Biochemist: The feature that stands out on this target is a phenylalanine in a loop, right where a strand ends. The protein is an archaeal PD(D/E)XK endonuclease domain-containing protein, and the binder is a 94-residue minibinder. These are the two chains.

Target sequence: MNSKDKGNLAELAAAKKIISKDMSVAFPFGDNETYDLIIDNGQQLEKAQVRKASKRDNYIVFKCYSNHRSEGEIKRDTFEESEIDCFLVWYQGKEKIYKVPIEESPKTEMRLRLRRTENNQRKNVNWADDYKI
Starting binder: EVLYATVIYPPDPDDPNTVYLAVLIFDDKGNPLAEIIRKAPLSELKKGTITVRYIDRNGEEHEATITFPPELIKKLSKDELIGVVTVRLDSRKR

The predicted pose of the binder on its target:
Amino acid sequence: MNSKDKGNLAELAAAKKIISKDMSVAFPFGDNETYDLIIDNGQQLEKAQVRKASKRDNYIVFKCYSNHRSEGEIKRDTFEESEIDCFLVWYQGKEKIYKVPIEESPKTEMRLRLRRTENNQRKNVNWADDYKI
Amino acid sequence: EVLYATVIYPPDPDDPNTVYLAVLIFDDKGNPLAEIIRKAPLSELKKGTITVRYIDRNGEEHEATITFPPELIKKLSKDELIGVVTVRLDSRKR
């Protein structure tokens, strides 16, 4: 792993979960790929981007983009369906991994609801348990 | 046609019939391309080969067949387990 990946516990947590489910994980060498790892579920290879979720009161949130520095400026790169197949989202507080298909994600941020609120809002709710692996 | 190296880790005492494999895939220039990690039952290894899949630098999917030496298969059949590094050099470019 390069120096940028040394502290990335999310990738290790995702890999552990994948292997525990009797799947294969592949780590590319170098940082030249748009994905962080590949999942082999026995049927197909899925290119994945790994994210560490931020905890909020009743949901977690993760970025559906990456930042890179170009010519002294920070640029935001979104992901196309041809580049990756899913996000692997690490909720460190509960040691859970969620798999979100790219086609179900926005280009900005995505919230995964952990529990029902008092007002029973359900419109446009992405429940975390629907993505848990 | 793939250059690879394989490491077989001994089984967890709590799951004695399952090993961990790490397969290192190299590109045609000899540089590391990918490391594939998975569990495998000993019964799969005793068949003499396993298959792993990977994606090359051009985004193309490939399948690699990892072959184990007959001596290793005989040890597995006798319930002997060792850590093994297996290297197959493949001179043909894919």

How does the starting design meet that phenylalanine?

Structural biologist: It is F29, and the binder's L24, P32 and E35 all pack against it. Strand 3 of the binder runs along the target strand that leads up to F29, with backbone hydrogen bonds from L33 to F29, E35 to F27 and I37 to V25. At one end, the binder's K39 forms a salt bridge with target D22, while Y20, I37 and K39 lie against target I19. Strands 4 and 5 cover another patch, where R53 pairs with target D40, and R53, I55 and E61 touch target L45.

Biochemist: How far can these effects be trusted?

Structural biologist: Whether a mutation helps or hurts is a computational call, taken from how a structure prediction model scored the interface. The structures are predicted too, nothing is measured, and real binding remains unknown.

Biochemist: The first step combines E to V at position 35, R to I at position 53 and E to N at position 61. What happens?

Structural biologist: The triple mutant is predicted to bind much worse, so the starting design stays the current lead. The model no longer places the binder with confidence, so no new contacts can be read. Before the change, E35 lies on target F29, R53 pairs with target D40, and E61 rests on target L45. Isoleucine has no charge to offer D40, which may contribute, but the three mutations can't be separated.

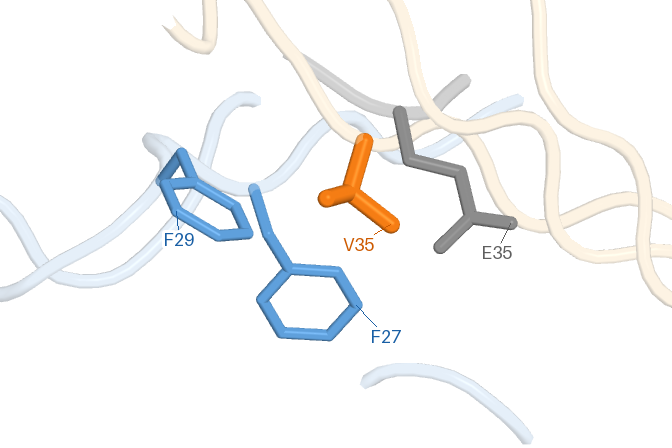
E to V at position 35, with the old side chain in gray, the new one in orange and target residues F27 and F29 in blue. Here and below, any dashes link polar atoms that lie close in one sampled model; the discussion ignores those that don't recur across predictions.

Biochemist: Y to K at position 54, on strand 4?

Structural biologist: Much worse binding is predicted, and the lead is unchanged. Y54 only grazes target L45, yet with lysine there the model loses a reliable placement. Perhaps a charged, flexible chain is a poor substitute for an aromatic ring beside a leucine.

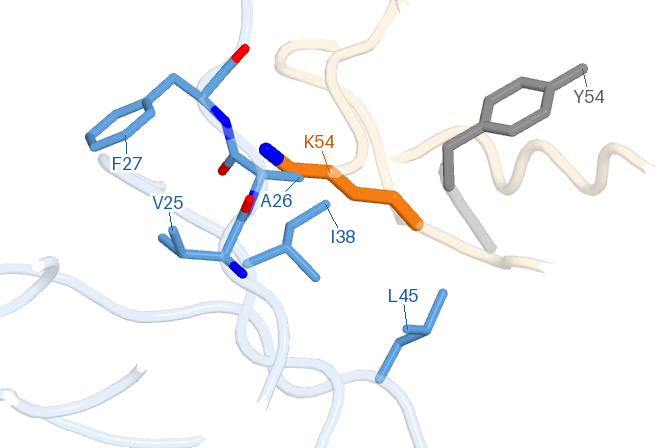
Y to K at position 54, laid onto the earlier design's pose, with target residues V25, A26, F27, I38 and L45.

Biochemist: Three together: L to M at position 24, P to D at position 32 and E to A at position 35.

Structural biologist: This version is also predicted to bind far worse, and it is set aside. All three original residues pack on target F29, and no dependable arrangement replaces them. A charged aspartate is probably a weaker partner for that aromatic ring than proline, though the step can't say which mutation does the damage.

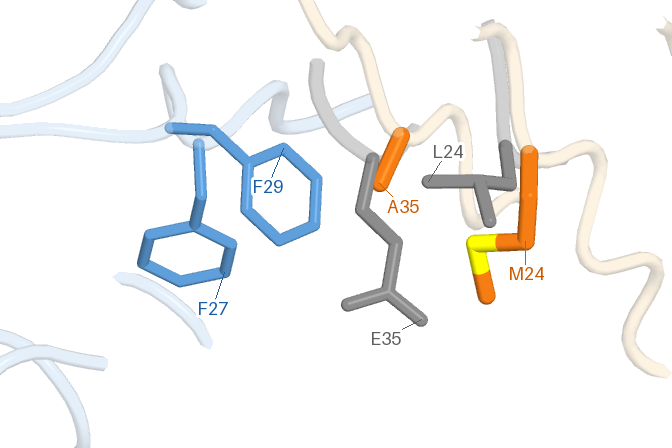
L to M at position 24 and E to A at position 35, laid onto the earlier design's pose, with target residues F27 and F29.

Biochemist: And R to Q at position 53 by itself?

Structural biologist: Predicted binding drops sharply, so the starting design remains the lead. R53 makes a salt bridge with target D40 and also covers target L45. Glutamine is polar but uncharged, so it can't keep the salt bridge, which is the likely reason the predicted interface falls apart.

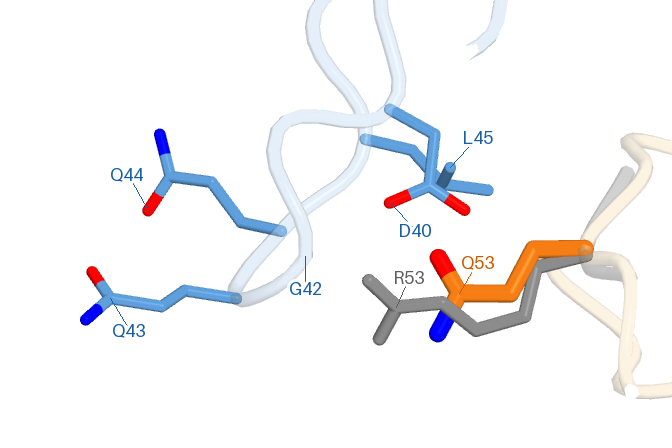
R to Q at position 53, laid onto the earlier design's pose, with target residues D40, G42, Q43, Q44 and L45.

Biochemist: What about E to D at position 61, on strand 5?

Structural biologist: It is predicted to bind much worse, and the lead holds. The charge is the same, but aspartate is shorter. E61 packs on target L45, so the lost reach may matter. The size of the drop is still surprising for so small a change.

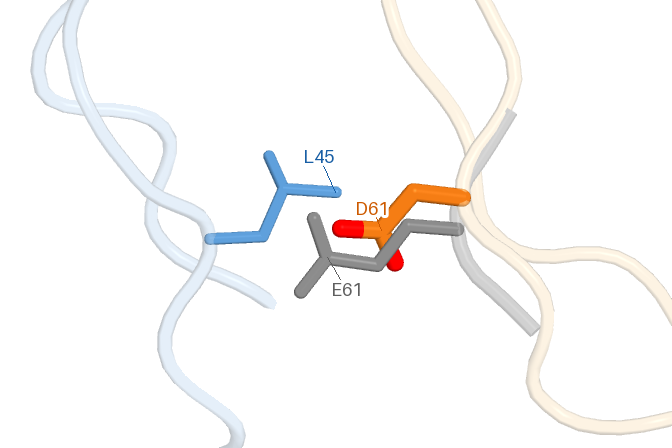
E to D at position 61, with target residue L45.

Biochemist: Next, L to Q at position 24, I to M at position 37 and E to I at position 61.

Structural biologist: Together they are predicted to bind far worse, and none is carried forward. L24 packs on target F29, I37 on target I19 and F27, and E61 on target L45, so three separate contacts change at once. Glutamine is more polar than leucine and may suit F29 poorly, but no single mutation can be blamed.

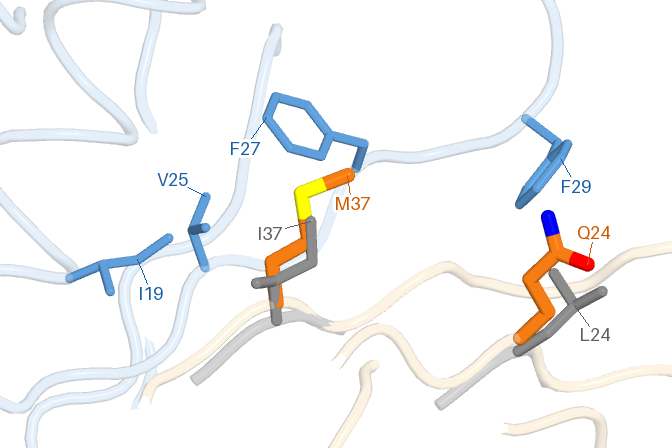
L to Q at position 24 and I to M at position 37, with target residues I19, V25, F27 and F29.

Biochemist: R to E at position 38, K to V at position 39 and R to Q at position 53?

Structural biologist: Again the prediction is much worse binding, and the lead doesn't move. R to Q at position 53 is enough for that on its own, so the other two remain unjudged. Valine at position 39 would, however, leave target D22 without its positively charged partner.

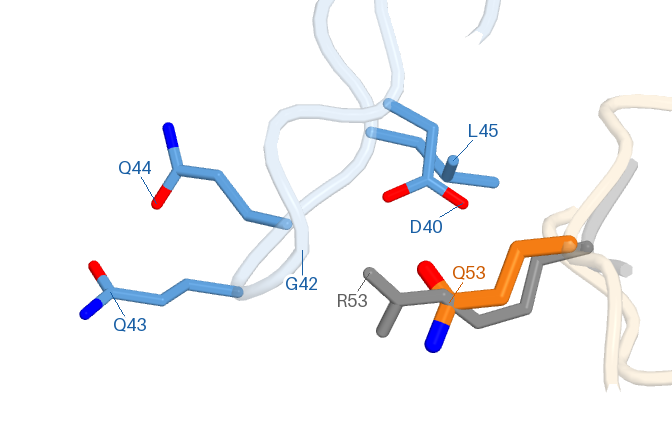
R to Q at position 53, laid onto the earlier design's pose, with target residues D40, G42, Q43, Q44 and L45.

Biochemist: Now E to L at position 35, alone.

Structural biologist: This one is predicted to bind far better, and it becomes the current lead. The backbone hydrogen bond to target F27 survives, while the side chain's packing on target F29 is no longer listed. The contacts therefore don't account for the gain. One possibility is that an uncharged side chain is more at ease between two phenylalanines than a glutamate.

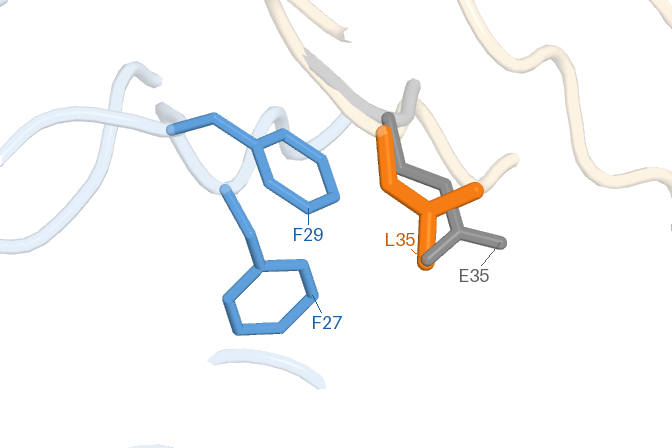
E to L at position 35, with target residues F27 and F29.

Biochemist: From that lead, L to F at position 35?

Structural biologist: Predicted binding becomes much worse, so L35 stays. The model can't settle on a pose. Phenylalanine is also uncharged, so losing the charge can't be all that matters here; its bulkier ring may simply not fit.

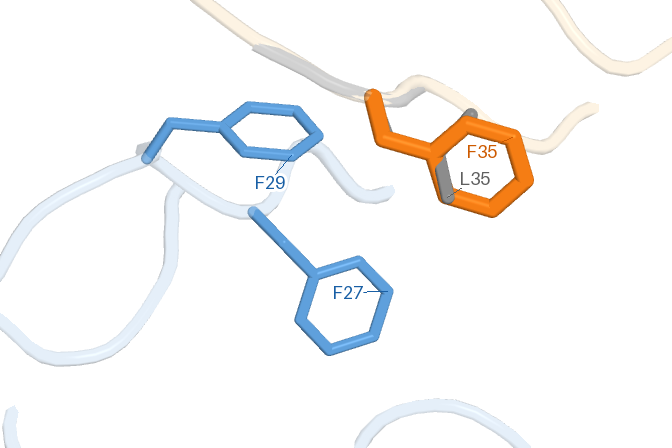
L to F at position 35, with target residues F27 and F29.

Biochemist: K to R at position 39, near the end of strand 3?

Structural biologist: It is predicted to bind about as well as the lead, which is kept. Arginine still forms the salt bridge with target D22 and still lies on target I19. Both side chains are long and positively charged, which probably explains why they are interchangeable.

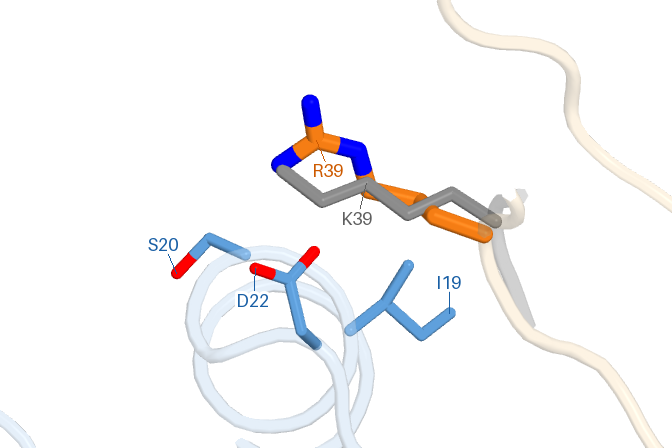
K to R at position 39, with target residues I19, S20 and D22.

Biochemist: L to F at position 35, I to M at position 36 and K to F at position 39, all at once?

Structural biologist: Far worse binding is predicted, and the lead stands. The phenylalanine at position 35 is sufficient to cause this alone. I36 packs on target A26 and K39 pairs with target D22, but this step can't show what changing either one costs.

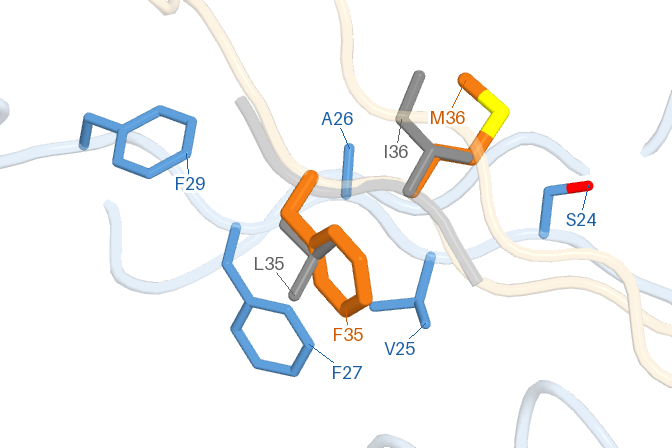
L to F at position 35 and I to M at position 36, with target residues S24, V25, A26, F27 and F29.

Biochemist: I to T at position 37?

Structural biologist: The mutant is predicted to bind much worse and is dropped. In the lead, I37 packs on target I19 and its backbone bonds to that of target V25. Threonine is smaller and more polar, so it likely makes a poorer partner for I19.

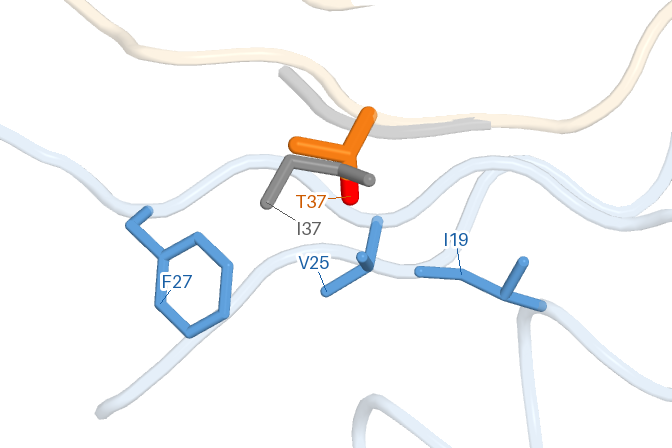
I to T at position 37, with target residues I19, V25 and F27.

Biochemist: The same I to T at position 37, joined by Y to M at position 20 and I to V at position 55?

Structural biologist: It too is predicted to bind far worse, leaving the lead in place. Threonine at position 37 already does this unaided. Y20 touches target I19, and I55 spans target I38, L45 and K47, but the effect of changing them stays hidden.

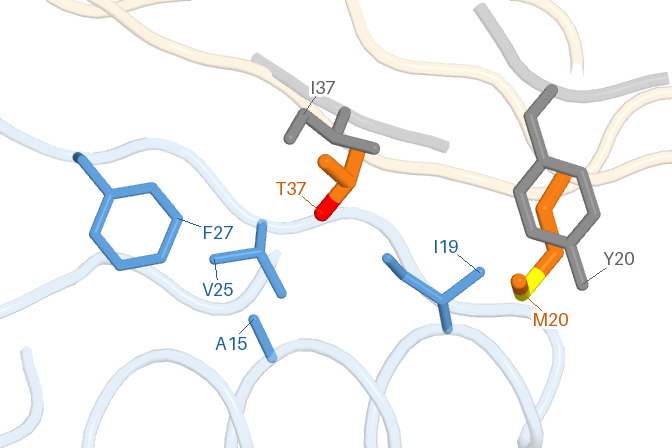
I to T at position 37 and Y to M at position 20, with target residues A15, I19, V25 and F27.

Biochemist: E to W at position 61?

Structural biologist: Worse binding is predicted, though this isn't a collapse, and E61 is retained. The tryptophan still packs on target L45, and L35 even gains contact with target F29. The listed contacts don't explain the loss.

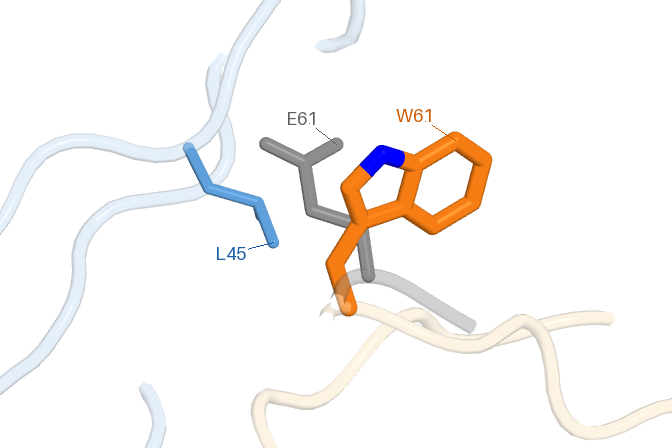
E to W at position 61, with target residue L45.

Biochemist: P to E at position 32, L to R at position 33 and I to E at position 55?

Structural biologist: The trio is predicted to bind much worse, and the lead remains. P32 packs on target F29, L33 bonds to F29 through its backbone, and I55 covers target I38, L45 and K47. Three charged side chains enter a largely greasy interface, a plausible cause, but their shares can't be told apart.

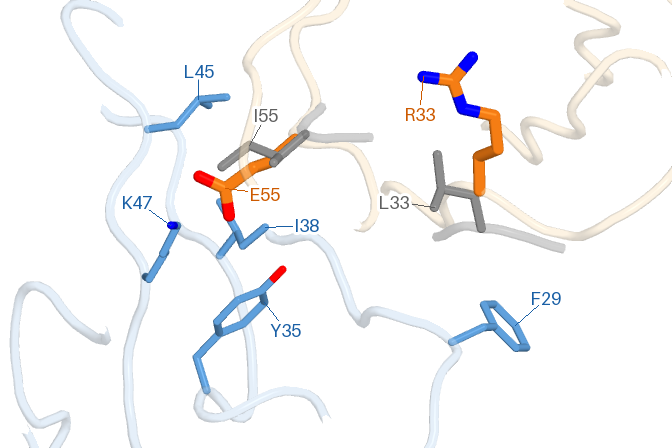
L to R at position 33 and I to E at position 55, laid onto the earlier design's pose, with target residues F29, Y35, I38, L45 and K47.

Biochemist: Y to F at position 54?

Structural biologist: No real change is predicted, and the lead keeps its tyrosine. Phenylalanine grazes target L45 just as tyrosine does. The two differ only by a hydroxyl, which seems to matter little here, whereas the aromatic ring they share may matter more.

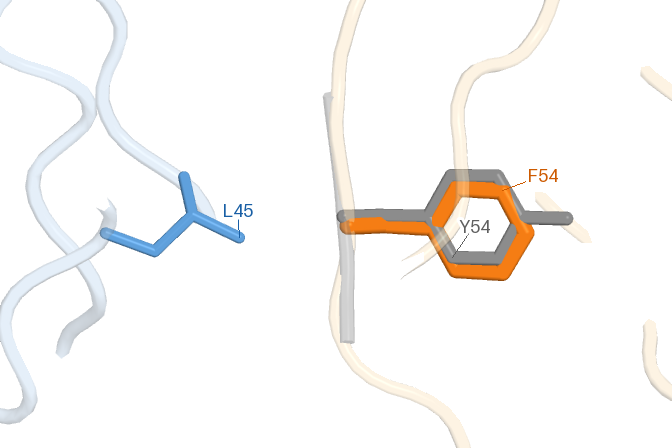
Y to F at position 54, with target residue L45.

Biochemist: A to M at position 34, I to L at position 37 and D to R at position 90?

Structural biologist: This combination is predicted to bind better and becomes the current lead. A34 only brushes target F27, P28 and F29, while M34 packs on A26, P28 and I38. L37 keeps its backbone bond to V25 and its hold on I19, and adds packing on V25 and F27. Larger nonpolar contact probably helps, but the credit can't be divided. R90, like D90, has no steady contact with the target.

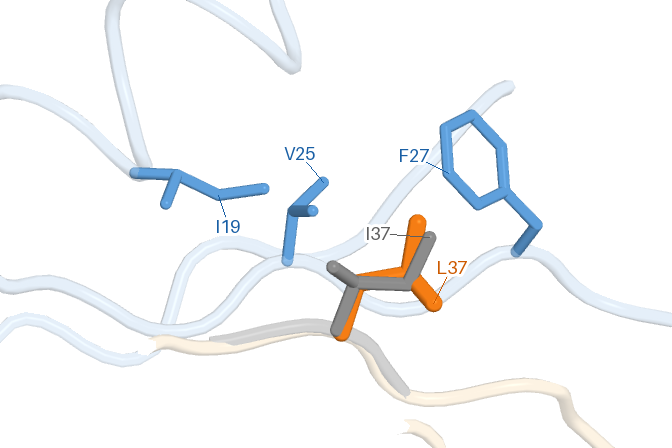
I to L at position 37, with target residues I19, V25 and F27.

Biochemist: On this lead, K to Y at position 39?

Structural biologist: Tyrosine is predicted to bind worse, so K39 stays. It still packs on target I19, and L35 picks up contact with target F29, but the salt bridge with target D22 is gone. Losing that charge pairing probably outweighs the gain.

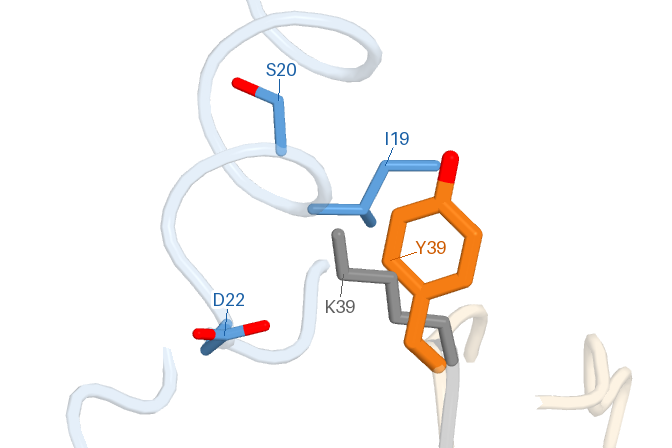
K to Y at position 39, with target residues I19, S20 and D22.

Biochemist: Which design stands at the end?

Structural biologist: The one carrying M34, L35, L37 and R90, predicted to bind far better than the starting design.

Final binder: EVLYATVIYPPDPDDPNTVYLAVLIFDDKGNPLMLILRKAPLSELKKGTITVRYIDRNGEEHEATITFPPELIKKLSKDELIGVVTVRLRSRKR

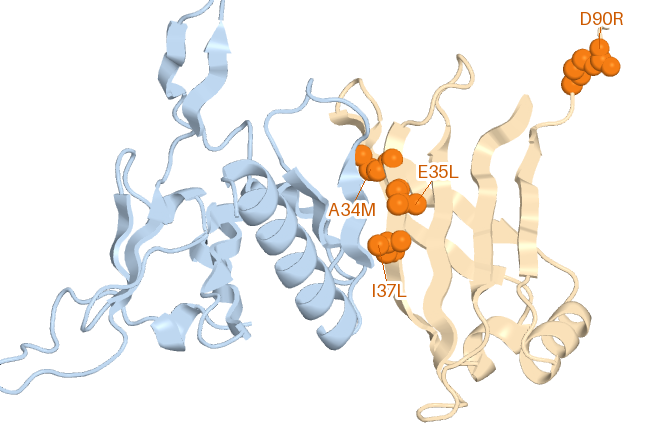
The whole final complex, with the target in pale blue, the binder in pale orange and the side chains that differ from the start as orange spheres.

Biochemist: So what does this target want from a binder?

Structural biologist: The predictions favor a strand laid along target residues V25 to F29, with nonpolar side chains. Position 35 is the clearest case: leucine beats glutamate, and phenylalanine fails. Position 37 wants a sizeable aliphatic residue; threonine fails alone, while leucine appears only in a winning group. Methionine at position 34 looks promising with the same caveat.

Biochemist: And the charged positions?

Structural biologist: Position 39 calls for lysine or arginine facing target D22, and position 53 for arginine facing target D40, since glutamine fails there. Around target L45, position 54 accepts tyrosine or phenylalanine but not lysine, and position 61 does best with its glutamate, as both aspartate and tryptophan are predicted to be worse.

Biochemist: What should be avoided?

Structural biologist: Avoid giving up the charges that face D22 and D40, and avoid a bulky ring at position 35. Polar or charged replacements at positions 24, 32, 33 and 55 look risky, but they were only tried in groups, so that advice is tentative.